Editing a minibinder against a Bacillaceae methyltransferase

The surface this binder covered, on a SAM-dependent methyltransferase from Bacillaceae, centered on a beta strand with backbone groups available for pairing. Around it, helices and loops supplied a mix of aromatic, aliphatic and charged side chains. All structures and binding effects described here were computed, and none was tested by experiment.

Target sequence: MSKVESVNKWDLNHIVFIGRIWDEYMRMFGLTKEELVGRKILDCPAGACSFTAVSNQLGMDVTACDIAYYLPIEQLEQKGLQDIETTMSNMERADIQKNFLWDYFKSADELKQIRTQALNQCISDMKRNKNRYIPAV

Starting minibinder, 73 residues: QKLNLTLIGAAGSEEAERGETFDLELERKGDVIVPVEFVDDDDDFDFDSSASLVFEKDGKKAVVTQAIFLIND

The two are predicted to dock like this:
């Protein structure tokens, strides 16, 4: 199948645009700043994560890759906010319990705040450093 | 274009290991680079990921929802 046909078949509005903050990445993967300095780094699929945004502010060389990046930044911002609301609503309605999430986050409100922080950091950096956010199918 | 990547962090499938090296084939399309394969997971209630990335090496498949790599020369 040609790449042109593959790109045109994706419905980007159905892909969830939610992500983790920088601190979550460092803790979850056991990373240190010293491991990352001086290296070229790829975050993929990056979604609405702020790892690239914060890492680059700290002087690291990080590039993010995600299929959602085909959407205009303004659409991604609105989609990300809506996806966070939808996800939090579905968690409440489905009564889903995740011991890892509740051990790491104190409450659903904290989870929502952290996901929103990641989105805002990601969007703000995309506006300043668009070349660091590579669309990928 | 083909990237040689070293995995330094992953979430999702248990089959990929830290330090394992992969060749990821990316196809340039204008100002964008696309991976050769990008697979959507059928688990609609996994809200920790937006999409899954599939790597294949030596007949093994690793599916990850988030990964951090070093880009090797």
């Amino acid at each position: 199948m040609s790449k042109v046909e593959s790109v045109n078949k994706w419905d980007l509005n159905h892909i969830v645009f939610i992500g983790r903050i920088w601190d979550e990445y460092m803790r979850m993967f056991g990373l240190t700043k010293e491991e990352l300095v001086g290296r070229k780094i790829l975050d993929c699929p990056a979604g609405a994560c702020s790892f690239t945004a914060v890492s680059n502010q700290l002087g690291m060389d990080v590039t993010a890759c995600d299929i959602a990046y085909y959407l205009p930044i303004e659409q991604l911002e609105q989609k990300g906010l809506q996806d966070i609301e939808t996800t939090m609503s579905n968690m409440e309605r489905a009564d889903i319990q995740k011991n890892f999430l509740w051990d790491y986050f104190k409450s659903a409100d904290e989870l929502k705040q952290i996901r929103t922080q990641a989105l805002n950091q990601c969007i703000s950096d995309m506006k300043r450093n668009k070349n660091r956010y590579i669309p990928a199918v | 274009q083909k990237l040689n990547l070293t995995l330094i962090g992953a979430a999702g499938s248990e089959e990929a290991e830290r330090g394992e090296t992969f060749d990821l084939e990316l196809e340039r399309k204008g100002d964008v680079i696309v991976p050769v394969e990008f697979v959507d997971d059928d688990d609609d209630f996994d809200f920790d990921s937006s999409a899954s990335l599939v790597f294949e090496k030596d007949g093994k498949k690793a599916v990850v929802t988030q990964a951090i790599f070093l880009i090797n020369d």

The binder's fifth strand paired with the target's strand, its Ala67, Phe69 and Ile71 making backbone hydrogen bonds to target Cys44, Leu42 and Lys40, respectively. Each candidate was compared with the parent sequence, meaning the best design up to that point, and its edits were carried forward only if it did better.

The F47D+T65K variant was predicted to bind about as well as the parent sequence. Binder loop residue Phe47 had rested against target Thr87, which aspartate only grazed, while position 65 in the fifth strand stayed at the fringe of target Pro45. The binder shifted and its Asp48 lost a salt bridge to target Arg20, with no evident net cost.

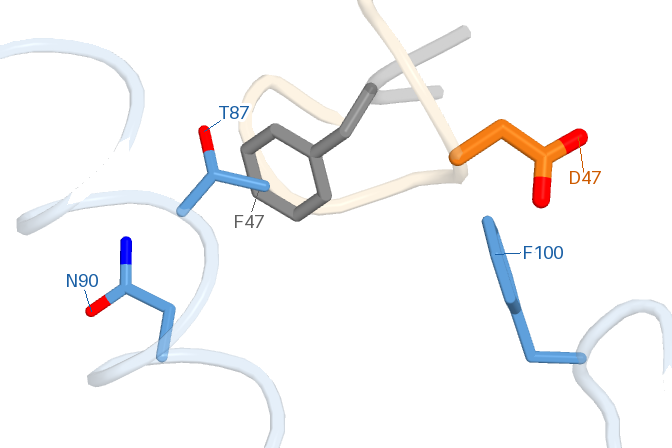
F47D near target Thr87, Asn90 and Phe100, with the old side chain gray, the new one orange and target residues blue. Here and below, any dashes link polar atoms that lie close in one sampled model; a bond that most other predictions lack is treated as absent in the text.

The Q66R+A67L variant was expected to lose affinity. In the fifth strand, Gln66 had hydrogen-bonded to target Arg20 and Tyr25, and Ala67 had paired with target Cys44. The variant could not be placed reliably. Leucine may have crowded the strand pairing, or arginine may have been repelled by target Arg20.

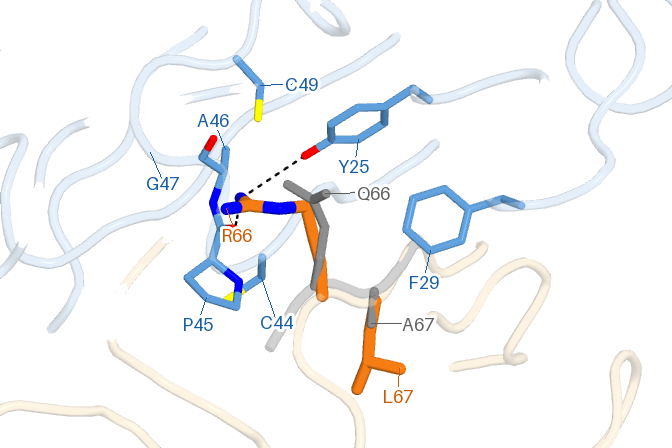
Q66R+A67L near target Tyr25, Phe29, Cys44 and Pro45.

Carrying A10L+A67L, the binder was modeled as weaker than the parent sequence. Ala10, in the first strand, had only brushed target Phe29, and the new contacts were uncertain. A second loss with Leu67 suggested limited room beside target Cys44, although Leu10 could also have contributed.

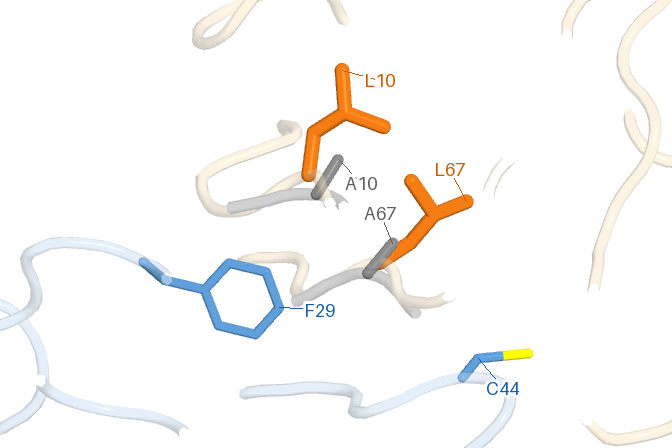
A10L+A67L with target Phe29 and Cys44.

G12S+K29P yielded a binder predicted to grip less firmly. Neither loop residue had kept steady contact with the target, and no dependable pose emerged, so contacts did not explain the loss. Both edits restrict backbone freedom, which might have strained the loops.

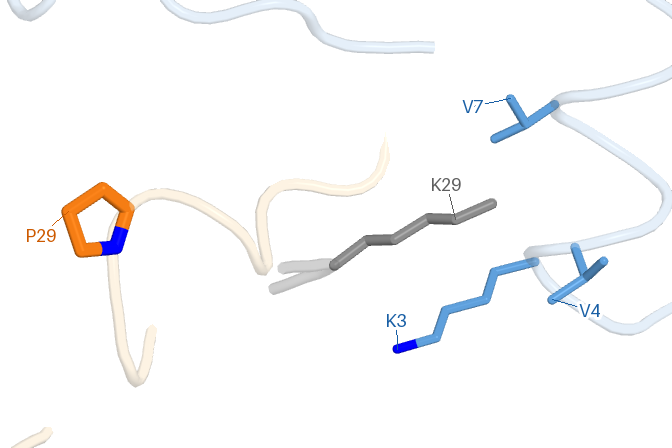
K29P, laid onto the parent's pose, near target Lys3, Val4 and Val7.

As I read the prediction, S50D was a non-event for binding. Ser50, in the fourth strand, had skimmed target Ile15, Val16 and Asp66. Aspartate settled against Val16 in a shifted pose, but a charged group probably had little to gain from that nonpolar neighbor.

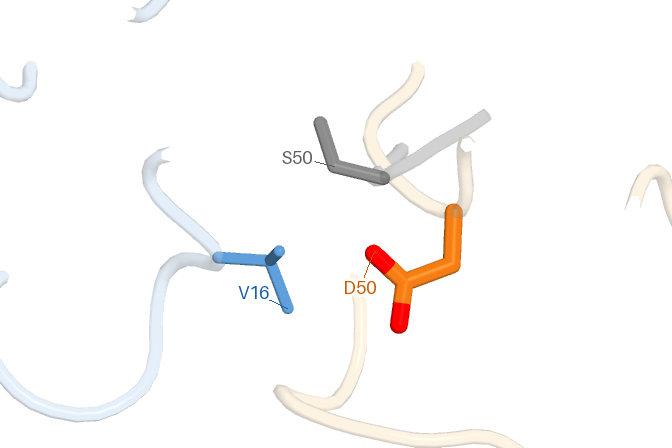
S50D beside target Val16, with the old binder laid onto the new pose.

The L5M+A67M variant was a weaker binder than the parent sequence in the modeling. Leu5, in the first strand, had leaned on target Leu42, and neither methionine could be located with confidence. Every enlargement of binder Ala67 had accompanied a loss, consistent with a tight space at target Cys44, though none was tested alone.

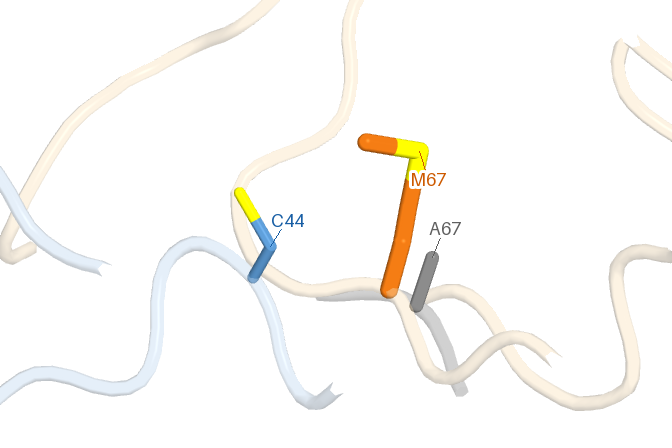
A67M beside target Cys44.

The G30P variant was predicted to gain affinity and became the parent sequence. Neither glycine nor proline made steady target contact from this loop, but the pose shifted. Proline may have stiffened the loop in a useful shape, something the contacts alone could not establish.

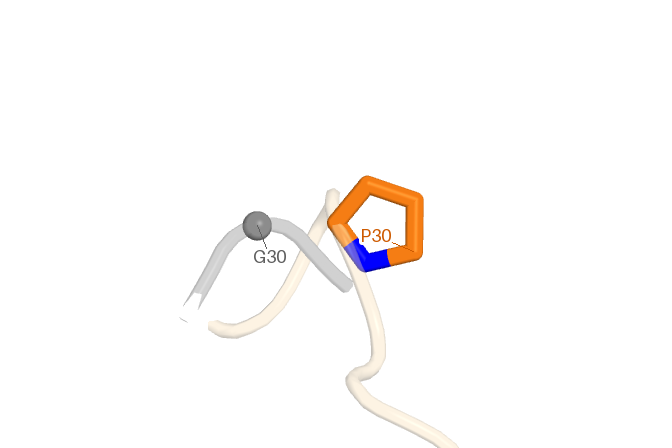
G30P, with the old binder laid onto the new pose and no target residue close enough to draw.

Carrying D31L+D73N, the binder was computed to be stronger, and both edits were kept. Asp31, in the third strand, had lacked a steady partner, whereas leucine met target Ile67, a natural hydrophobic pairing. The binder's terminal residue 73 had no lasting contact in either form. Leucine seemed the likelier contributor, but the edits were not separated, and the pose also moved, giving binder Asp44 a salt bridge to target Arg20.

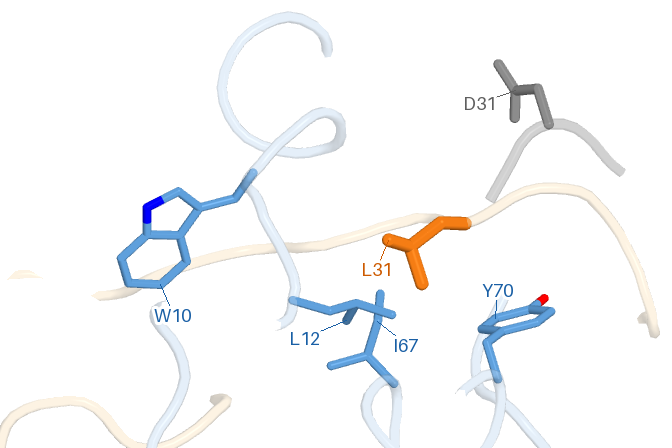
D31L near target Trp10, Leu12, Ile67 and Tyr70, with the old binder laid onto the new pose.

S49N+Q66A yielded a binder expected to grip about as firmly as the parent sequence. Position 49, in the fourth strand, retained its backbone bond to target Val16. Alanine at 66 still touched target Tyr25 but gave up glutamine's hydrogen bonds to Arg20 and Tyr25 and its contact with Phe29. Those bonds may have been worth little, as often happens when water competes for the same groups.

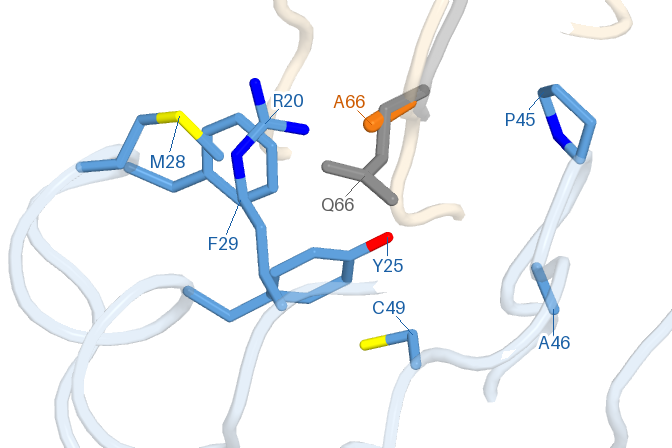
Q66A near target Arg20, Tyr25, Met28 and Phe29.

The way I saw it, S49Y+S52A was a predicted gain for binding, and both fourth-strand edits joined the parent sequence. Tyr49 kept serine's backbone bond to target Val16 and added one to His14, while position 52 still only grazed target Pro45. As the pose shifted, binder Lys29 and Leu31 engaged target Val137, the latter through a backbone bond. Binder Asp44 and Asp46 lost salt bridges to target Arg20 and Arg115, and binder Phe47 left target Gly19. The added backbone pairing plausibly outweighed these losses.

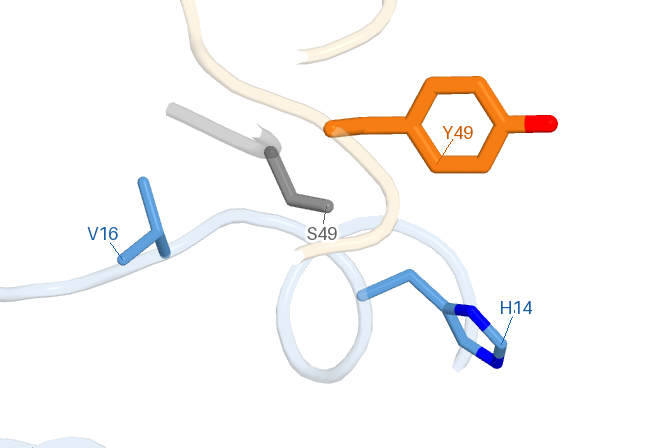
S49Y with target His14 and Val16.

The L26Q+D42I variant was a far weaker binder by prediction. Loop residue Leu26 had nestled against target Cys65, whereas glutamine merely brushed Val137, and binder Lys29 and Leu31 lost their hold on that valine. Position 42, also in a loop, lost only marginal contacts with target Asn99 and Phe100. A polar replacement for Leu26 may therefore have loosened a whole patch.

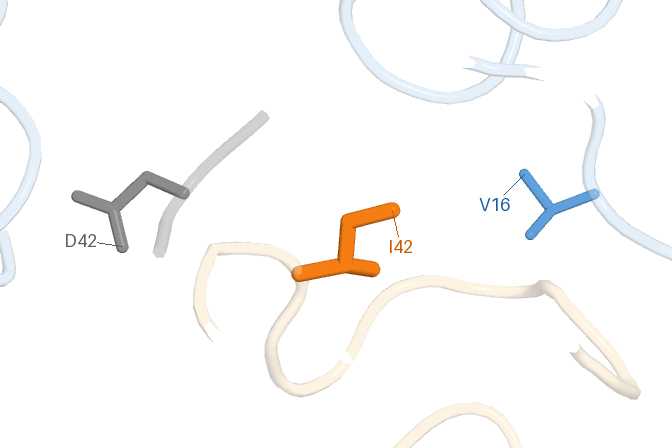
D42I near target Val16, with the old binder laid onto the new pose.

The L5F+D48S variant was expected to lose a great deal of affinity. Leu5 had sat against target Leu42, and loop residue Asp48 had scarcely reached target His14. Without a trustworthy new pose the cause was unclear, but both replacements of Leu5 had come with losses, hinting that leucine's shape suited the site.

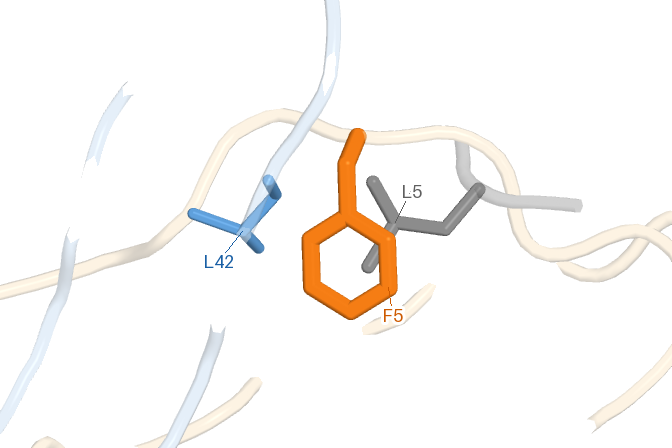
L5F, laid onto the parent's pose, beside target Leu42.

Carrying E27R+F69H, the binder was modeled as much weaker. Glu27 had occupied a loop without a steady target partner, while Phe69 had both paired with and lain against target Leu42. The variant's placement was uncertain, but the more polar histidine plausibly weakened that hydrophobic contact in the fifth strand.

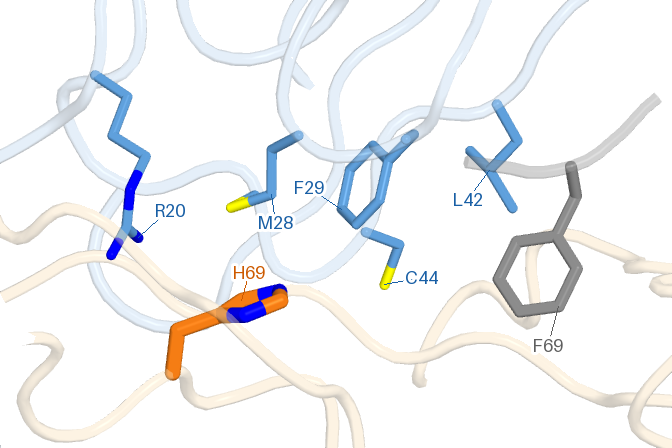
F69H, laid onto the parent's pose, near target Met28, Phe29, Leu42 and Cys44.

I33P+A51V yielded a binder predicted to grip more firmly, and it became the parent sequence. In the third strand, Ile33 had contacted target Ile15, whereas proline met Trp10. In the fourth, Ala51 had barely reached target Ile15, Pro45 and Ile67, and valine packed against all three. Binder Asp48 also gained contact with target His14. Valine suits strands and probably filled a hydrophobic gap, although proline against an aromatic ring could have helped too.

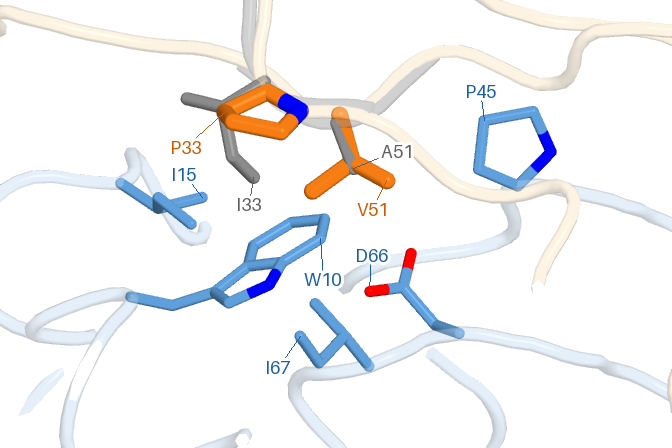
I33P+A51V with target Trp10, Ile15, Pro45 and Ile67.

On my reading, D42E+L53V was a computed loss for binding. Loop position 42 had no steady contact either way. Shortening Leu53, in the fourth strand, traded target Cys44 for Pro45, and binder Leu26 lost target Cys65. New contacts from binder Tyr49 to target Asp11, His14 and Ile15 did not compensate, suggesting that leucine's reach mattered.

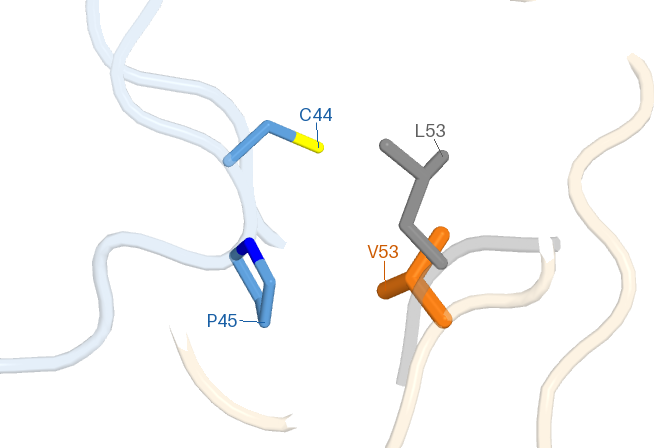
L53V with target Cys44 and Pro45.

The K29S+I71Q variant was predicted to be far weaker than the parent sequence. Loop residue Lys29 had lain against target Val137, and Ile71, in the fifth strand, against target Lys40, Ile41 and Leu42. No reliable pose was found. Both edits removed nonpolar surface, so either could have been responsible.

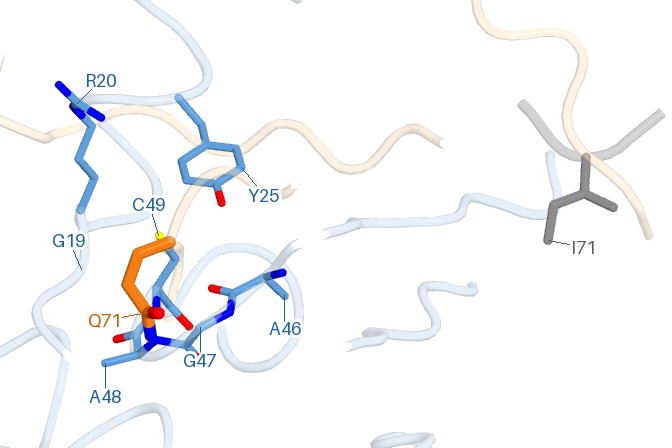
I71Q, laid onto the parent's pose, near target Gly19, Arg20, Tyr25 and Cys49.

The L31V variant was expected to lose affinity sharply. From the third strand, binder Leu31 had spanned target Asp66, Ile67, Ala136 and Val137 and made a backbone bond to Val137. Valine retained only the packing against Val137, and a new contact between binder Leu53 and target Pro45 did not make up for it. The shorter side chain apparently could not bridge the patch, despite being hydrophobic.

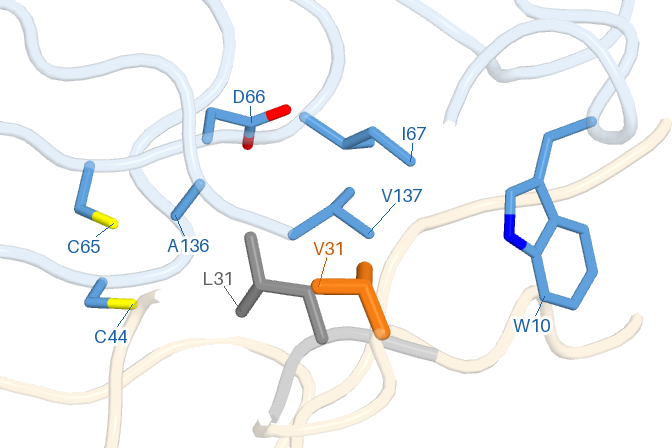
L31V near target Asp66, Ile67, Ala136 and Val137.

The best design was therefore G30P+D31L+I33P+S49Y+A51V+S52A+D73N. It was predicted to bind far better than the starting design, with a confidently modeled interface.

Final sequence: QKLNLTLIGAAGSEEAERGETFDLELERKPLVPVPVEFVDDDDDFDFDYSVALVFEKDGKKAVVTQAIFLINN

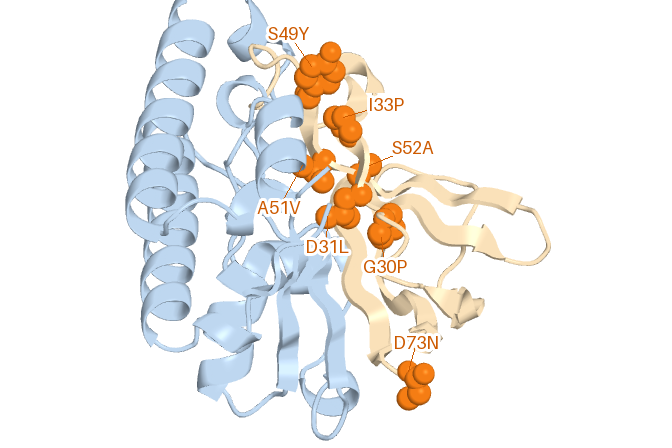
The final complex, with the target pale blue, the binder pale orange and side chains that differ from the start as orange spheres.

Against this target, the predictions favored backbone pairing supported by well-fitted hydrophobic side chains. Along target Lys40 to Cys44, that meant a small binder Ala67 and nonpolar Phe69 and Ile71, backed by Leu5 and Leu53, though these preferences were inferred from paired edits. Binder Ile68, never edited, lay against target Tyr25, Phe29 and Phe51. Elsewhere they favored the backbone of binder Tyr49 pairing with target His14 and Val16, prolines at binder positions 30 and 33, and nonpolar Leu26, Leu31 and Val51 reaching the surface around target Cys65 and Ile67. Pro30 and Leu31 had the support of single edits.

The predictions argued against enlarging binder position 67, replacing Leu5, shortening 31 or 53, or making 26, 69 or 71 polar. Individual salt bridges and side-chain hydrogen bonds appeared easier to give up than close nonpolar packing.